# Editing a minibinder against a putative quinol monooxygenase from Shimia

Target sequence: MRETVVVSFSTDERDADHVASALKTLAARARNMPGCVSYAATTVEDDPSEFHIRQKWDNATSWTEYLNSEAHFDFQIAVFGMLSDLTISKQAPLRSSRTLCLALAS

Starting binder sequence: MSEIEKLFKKGNSKEFLEVIFDILFKEINEVKKLAKEKGKKTYEEKLERLKKLLRDLYKEFKSAKKGDRAKIFFKLIELAFLIYKIKQKVEN

Predicted complex (target, then binder):
Amino acid sequence: MRETVVVSFSTDERDADHVASALKTLAARARNMPGCVSYAATTVEDDPSEFHIRQKWDNATSWTEYLNSEAHFDFQIAVFGMLSDLTISKQAPLRSSRTLCLALAS
Amino acid sequence: MSEIEKLFKKGNSKEFLEVIFDILFKEINEVKKLAKEKGKKTYEEKLERLKKLLRDLYKEFKSAKKGDRAKIFFKLIELAFLIYKIKQKVEN
Repeated sequence: MRETVVVSFSTDERDADHVASALKTLAARARNMPGCVSYAATTVEDDPSEFHIRQKWDNATSWTEYLNSEAHFDFQIAVFGMLSDLTISKQAPLRSSRTLCLALAS
Repeated sequence: MSEIEKLFKKGNSKEFLEVIFDILFKEINEVKKLAKEKGKKTYEEKLERLKKLLRDLYKEFKSAKKGDRAKIFFKLIELAFLIYKIKQKVEN
């Protein structure tokens, strides 16, 4: 089953440009990894110090291999101590069950 | 388990943090030496960058007030984890 993951964090304003640059490098490397469906890093429109990373992976194994990858590791080193309010959310499909559709049709 | 409980209770202690810094500096140097012996230059370079981060954190620690030690402790835990992950890659 595909994994949709959203990672969010904030930085100090002084670190925002550095983190954005490191994140662009990470995103480029992540998109080339096996099982990466999509990988998009953005900031909040009115707050360039708040980051959101929307990721989609073929399965949980591909996402786990990304987390253990050299690309992810290089990012962790590059931004060490600069991130705050880190959250990781896995998103479930809103309307995905055939079982629910069958129950409604009966 | 007693050693783990001592760690959590002493996480804000200046003396305890000094010991953790000493352990991590020694560990970085040992893993760097192993990476060099195995010809793993990219990991040797990554360890040098981690050593710089540890030095910078030590400077922050020496000027830190008592209330700031918890943040330094959590950054030390993050560094220890990164060193450990590289150590596993160097040993393989």

All structures and binding effects described here are computed predictions, not measurements.

## I86A

The I86A mutant comes out ahead of the starting binder in the prediction. Position 86, on the binder's helix 4, lies against the target's F73 as either isoleucine or alanine. With the smaller side chain, the binder's Y43 also reaches F73, which suggests that trimming bulk lets the helices settle around the ring. This mutant becomes the parent sequence.

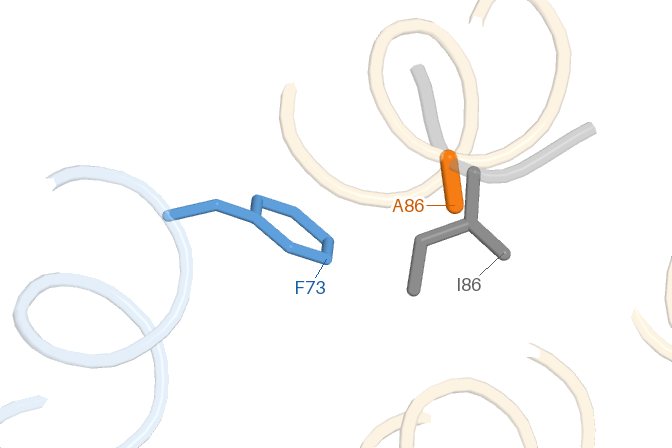
I86A beside the target's F73, with the old side chain in gray, the new one in orange and the target in blue. Each close-up shows one of several predicted models, with close polar atoms joined by dashes; the text follows the consensus of the predictions, so the two can differ.

## K46H

K46H comes out behind the parent sequence in the prediction. The lysine, on helix 3, forms salt bridges with the target's E70 and D74 and lays its chain against E70, F73 and I77. Histidine, shorter and mostly uncharged, retains only the F73 contact. The lost charge pairing is the likely cost, and lysine stays.

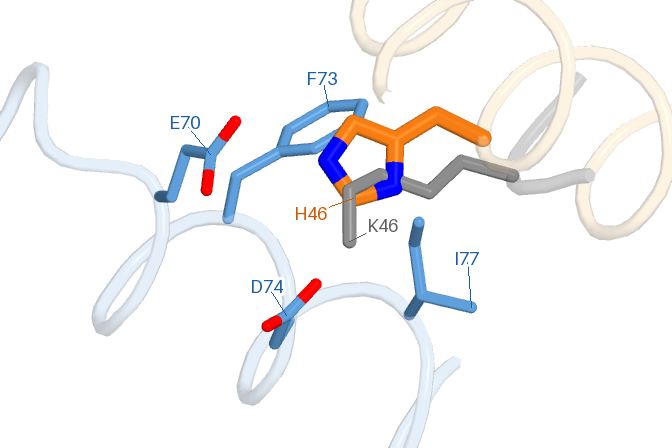
K46H with the target's E70, F73, D74 and I77.

## K89F

With K89F, the mutant is predicted to come out ahead. On helix 4, K89 donates a hydrogen bond to the backbone of the target's N68, whereas phenylalanine rests on S69, E70 and F73. The binder's Y43 trades its F73 contact for a hydrogen bond to E70, and K46 stops packing on E70 while keeping its salt bridges. Covering more surface with a nonpolar group seems to outweigh the lysine's bond. The parent sequence is now I86A/K89F.

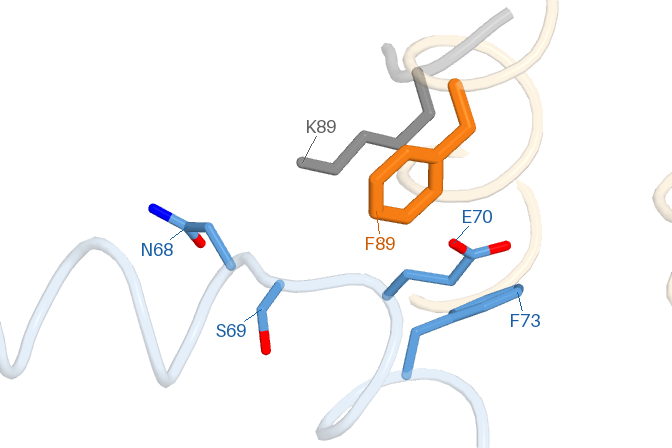
K89F with the target's N68, S69, E70 and F73.

## K46N

The prediction puts K46N far behind. Asparagine touches the target's F73 but cannot form the salt bridges to E70 and D74. Elsewhere on the binder, Y43 and F89 lose interactions with E70 and K85 leaves F73, although F89 picks up N68. Together with the histidine result, this suggests that the acidic pair needs a long, positively charged partner, so K46 remains.

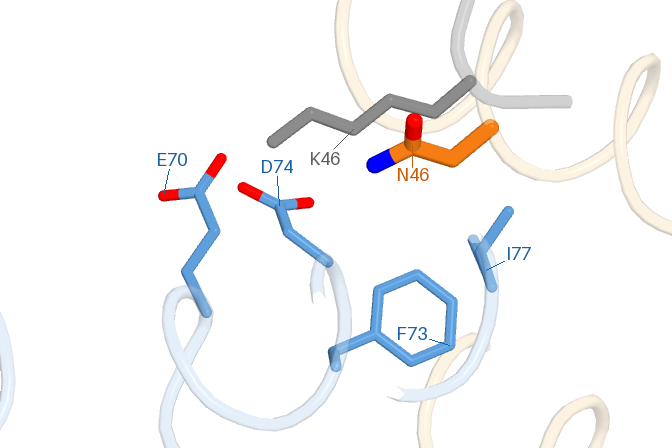
K46N with the target's E70, F73, D74 and I77.

## Y43L

Y43L comes out level with the parent sequence in the prediction. The tyrosine on helix 3 packs against the target's E70 and hydrogen-bonds to it, while leucine has no hydroxyl and only grazes that residue. The bond apparently adds little, perhaps because water can satisfy both partners about as well. The edit is not kept.

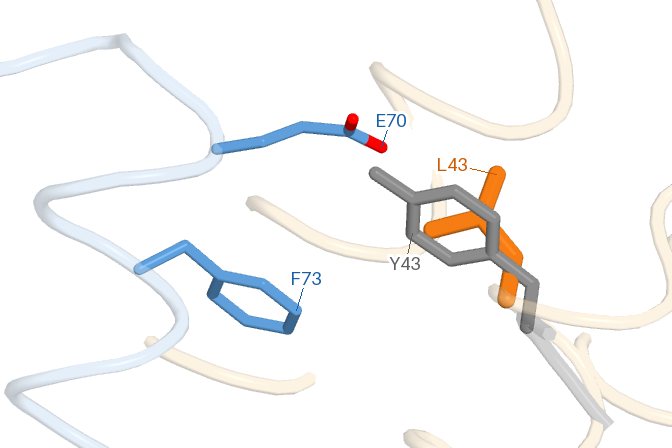
Y43L with the target's E70 and F73.

## L50M

In the prediction, L50M is neither ahead nor behind. Leucine and methionine at this helix 3 position both sit against the target's I77. Either nonpolar side chain seems adequate to cover it, and the parent sequence retains leucine.

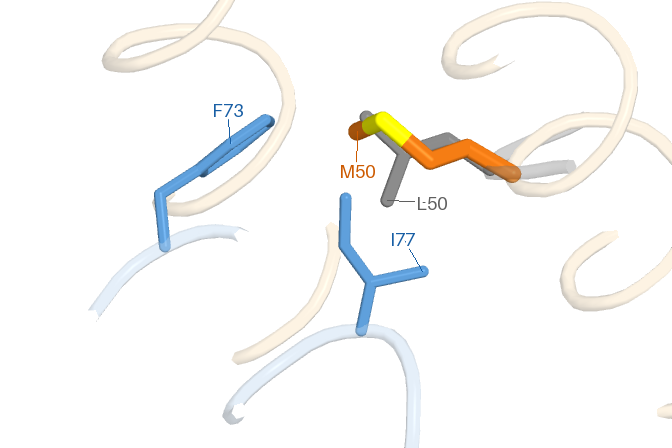
L50M with the target's F73 and I77.

## E78A

The E78A mutant finishes about even in the prediction. Glutamate on helix 4 leans on the target's F80, which alanine hardly reaches. The binder's L82 now meets that ring, however, and may make up the difference. E78 stays, though it appears dispensable.

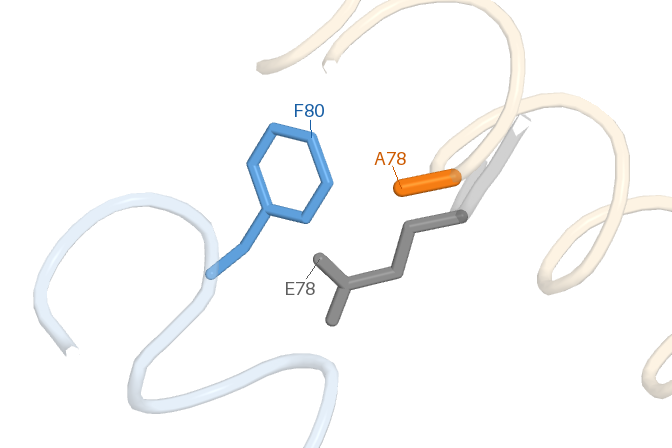
E78A with the target's F80.

## F89L

F89L is also predicted to come out level. Leucine gives up the target's S69 but still covers E70 and F73. Meanwhile, the binder's K46 regains its packing on E70, and K85 forms a hydrogen bond to the target's H72. An aromatic ring therefore seems unnecessary at position 89, though phenylalanine remains in the parent sequence.

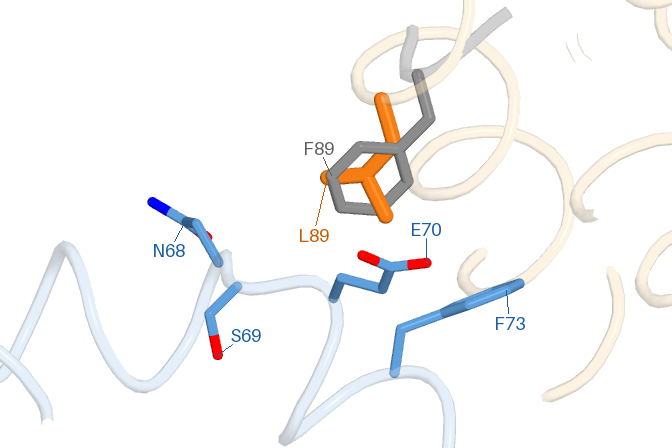
F89L with the target's N68, S69, E70 and F73.

## F89N

F89N falls behind in the prediction. The small, polar asparagine makes no lasting contact with the target, leaving the phenylalanine's place on S69, E70 and F73 vacant. The binder's Y43 swaps its E70 hydrogen bond for contact with F73, and K46 packs on E70 and I77, evidently without compensating. Since phenylalanine and leucine fare better than lysine or asparagine, position 89 appears to need nonpolar bulk. The edit is dropped.

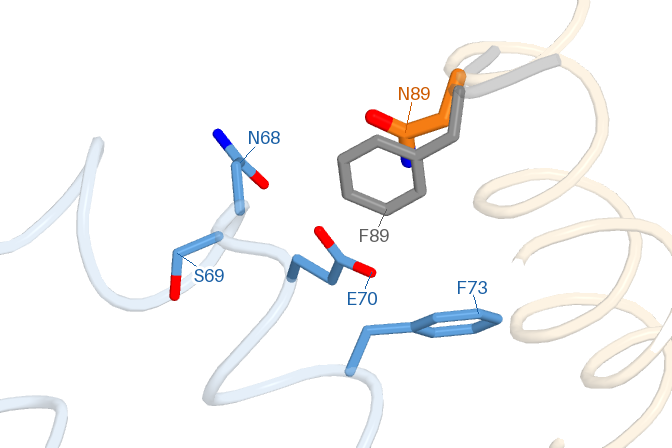
F89N with the target's N68, S69, E70 and F73.

## L79M

The L79M mutant comes out ahead in the prediction. Both side chains at this helix 4 position pack against the target's F80, but with methionine the binder's Y43 gains contact with F73, and K46 with E70 and I77. The flexible, unbranched chain may fit the ring in a way that lets helix 3 sit more snugly. That explanation is tentative, since similar gains accompany F89N. The parent sequence becomes L79M/I86A/K89F.

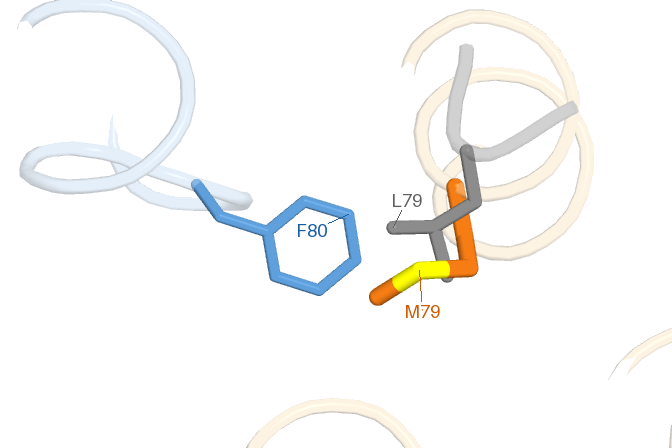
L79M with the target's F80.

## L50M in the M79 background

On this new parent sequence, L50M again comes out even in the prediction. Methionine now reaches the target's F73 as well as I77, and the binder's L82 also meets I77, but K46 loses its packing on E70 and I77. Contact seems to be redistributed with no net benefit, so L50 stays.

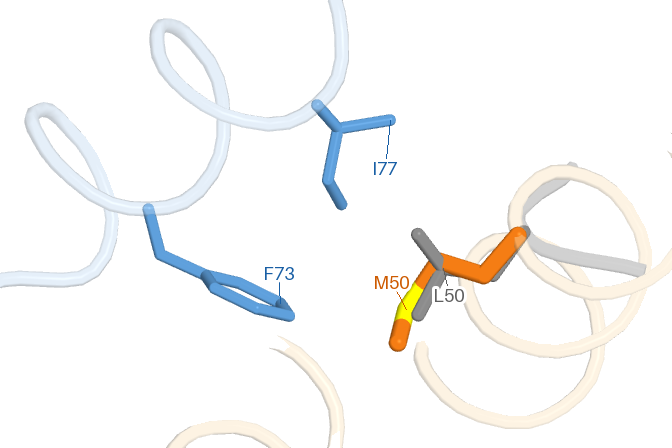
L50M in the M79 background, with the target's F73 and I77.

## L82H

L82H comes out far behind in the prediction. From helix 4, leucine spans the target's F73, Q76 and F80. Histidine keeps Q76 and F80 but loses F73, while the binder's K46 stops packing on E70 and I77 and F89 leaves S69. A flat, polar ring is probably a poor fit between the target's phenylalanines, and the disturbance appears to spread across the interface. Leucine is retained.

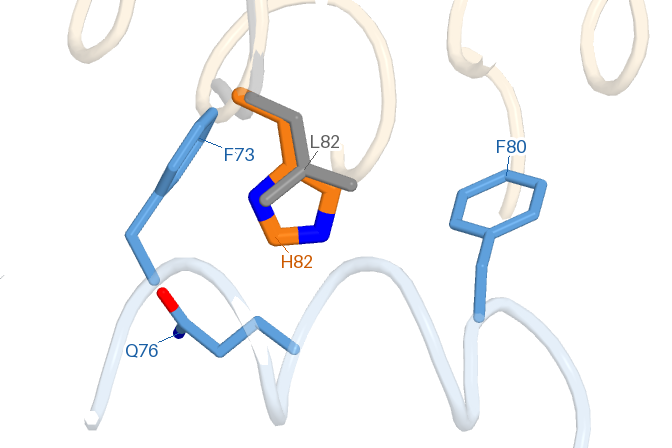
L82H with the target's F73, Q76 and F80.

## E5K

The prediction leaves E5K level with the parent sequence. Position 5 is on the binder's helix 1, and neither glutamate nor lysine there has a persistent contact with the target. Reversing a charge away from the interface seems to matter little, and the edit is set aside.

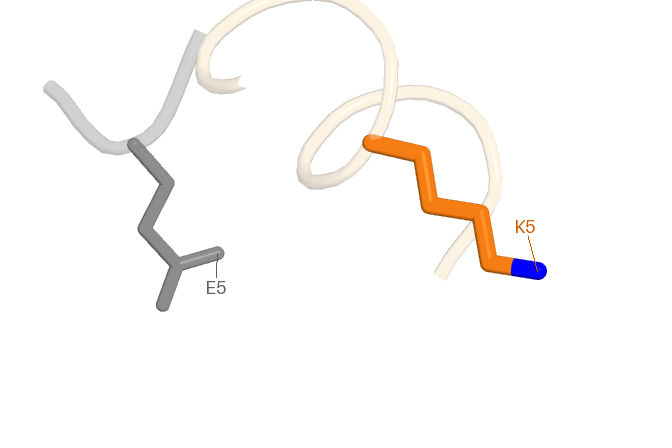
E5K, with the old binder laid onto the new pose and no target residue near enough to draw.

## K85L

With K85L, the mutant comes out behind in the prediction. This helix 4 lysine rests on the target's F73 and hydrogen-bonds to Q76 and the backbone of L67. Leucine preserves only the packing, and a new contact between the binder's Y43 and the target's E70 does not appear to offset the loss. Unlike position 89, this site seems to benefit from lysine's polar tip, so K85 stays.

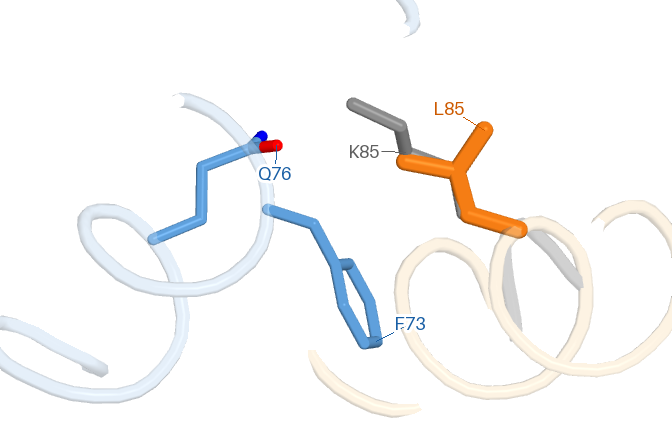
K85L with the target's F73 and Q76, the old binder laid onto the new pose.

## L57M

L57M is predicted to land behind the parent sequence. Leucine on helix 3 only brushes the target's F80, whereas methionine packs against it, as now does the binder's K75. However, the binder's K46 loses its packing on E70, F73 and I77. Extra contact at F80 may shift helix 3 at the expense of the fit farther along, and the edit is not carried forward.

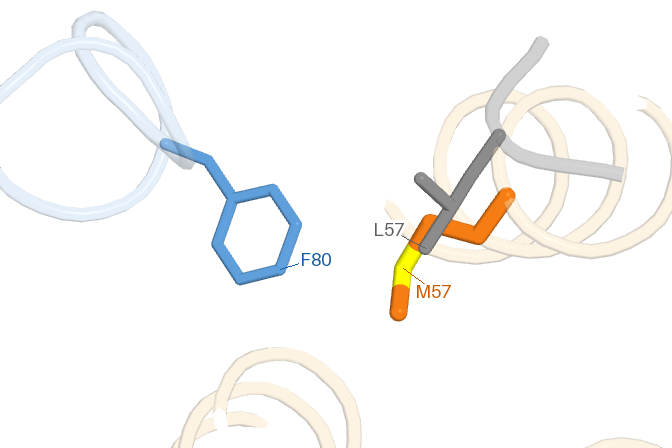
L57M with the target's F80.

## L53Y

The L53Y mutant comes out behind in the prediction. Leucine, on helix 3, lies against the target's F80. Tyrosine keeps that contact, packs on I77 and hydrogen-bonds to the I77 backbone. Yet the binder's K46 no longer packs on E70, K75 leaves G81, and A86 leaves F73. The larger ring may act as a wedge, gaining local contacts while loosening others. L53 is kept.

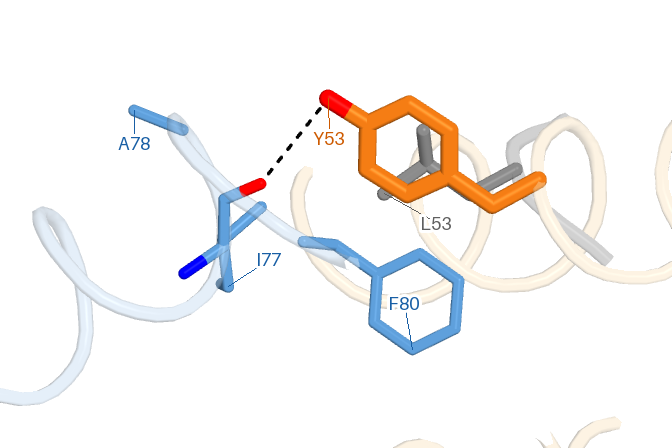
L53Y with the target's I77, A78 and F80.

## The resulting design

The best design overall is L79M/I86A/K89F. It comes out far ahead of the starting binder in the prediction, and its interface is modelled with confidence.

Final binder sequence: MSEIEKLFKKGNSKEFLEVIFDILFKEINEVKKLAKEKGKKTYEEKLERLKKLLRDLYKEFKSAKKGDRAKIFFKLIEMAFLIYKAKQFVEN

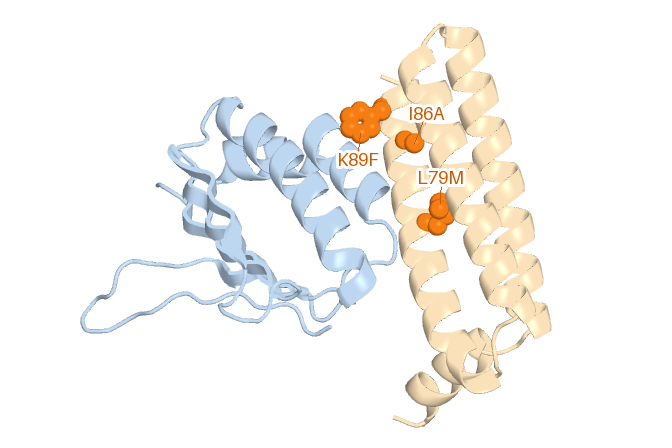
The final complex, with the target in pale blue, the binder in pale orange and the side chains that differ from the start as orange spheres.

## What this target wants from a binder

The predictions favor a binder whose helices 3 and 4 cover the target's F73, I77 and F80 with well-fitted nonpolar side chains. On the binder, that means leucine at 82 between the phenylalanines, a small alanine at 86 against F73, and methionine at 79 and leucine at 53 against F80. Phenylalanine or leucine suits position 89, over E70 and F73, and leucine or methionine suits position 50, on I77.

They also favor lysines where the target offers polar partners: the binder's K46 for the acidic E70 and D74, and its K85 for Q76 and the L67 backbone. Binder positions 5, 43 and 78 tolerate the replacements tried.

The largest predicted penalties come from asparagine at 46 and histidine at 82. Histidine at 46, leucine at 85 and a polar residue at 89 are also disfavored. So are tyrosine at 53 and methionine at 57, whose added contacts near F80 come with losses elsewhere on the interface.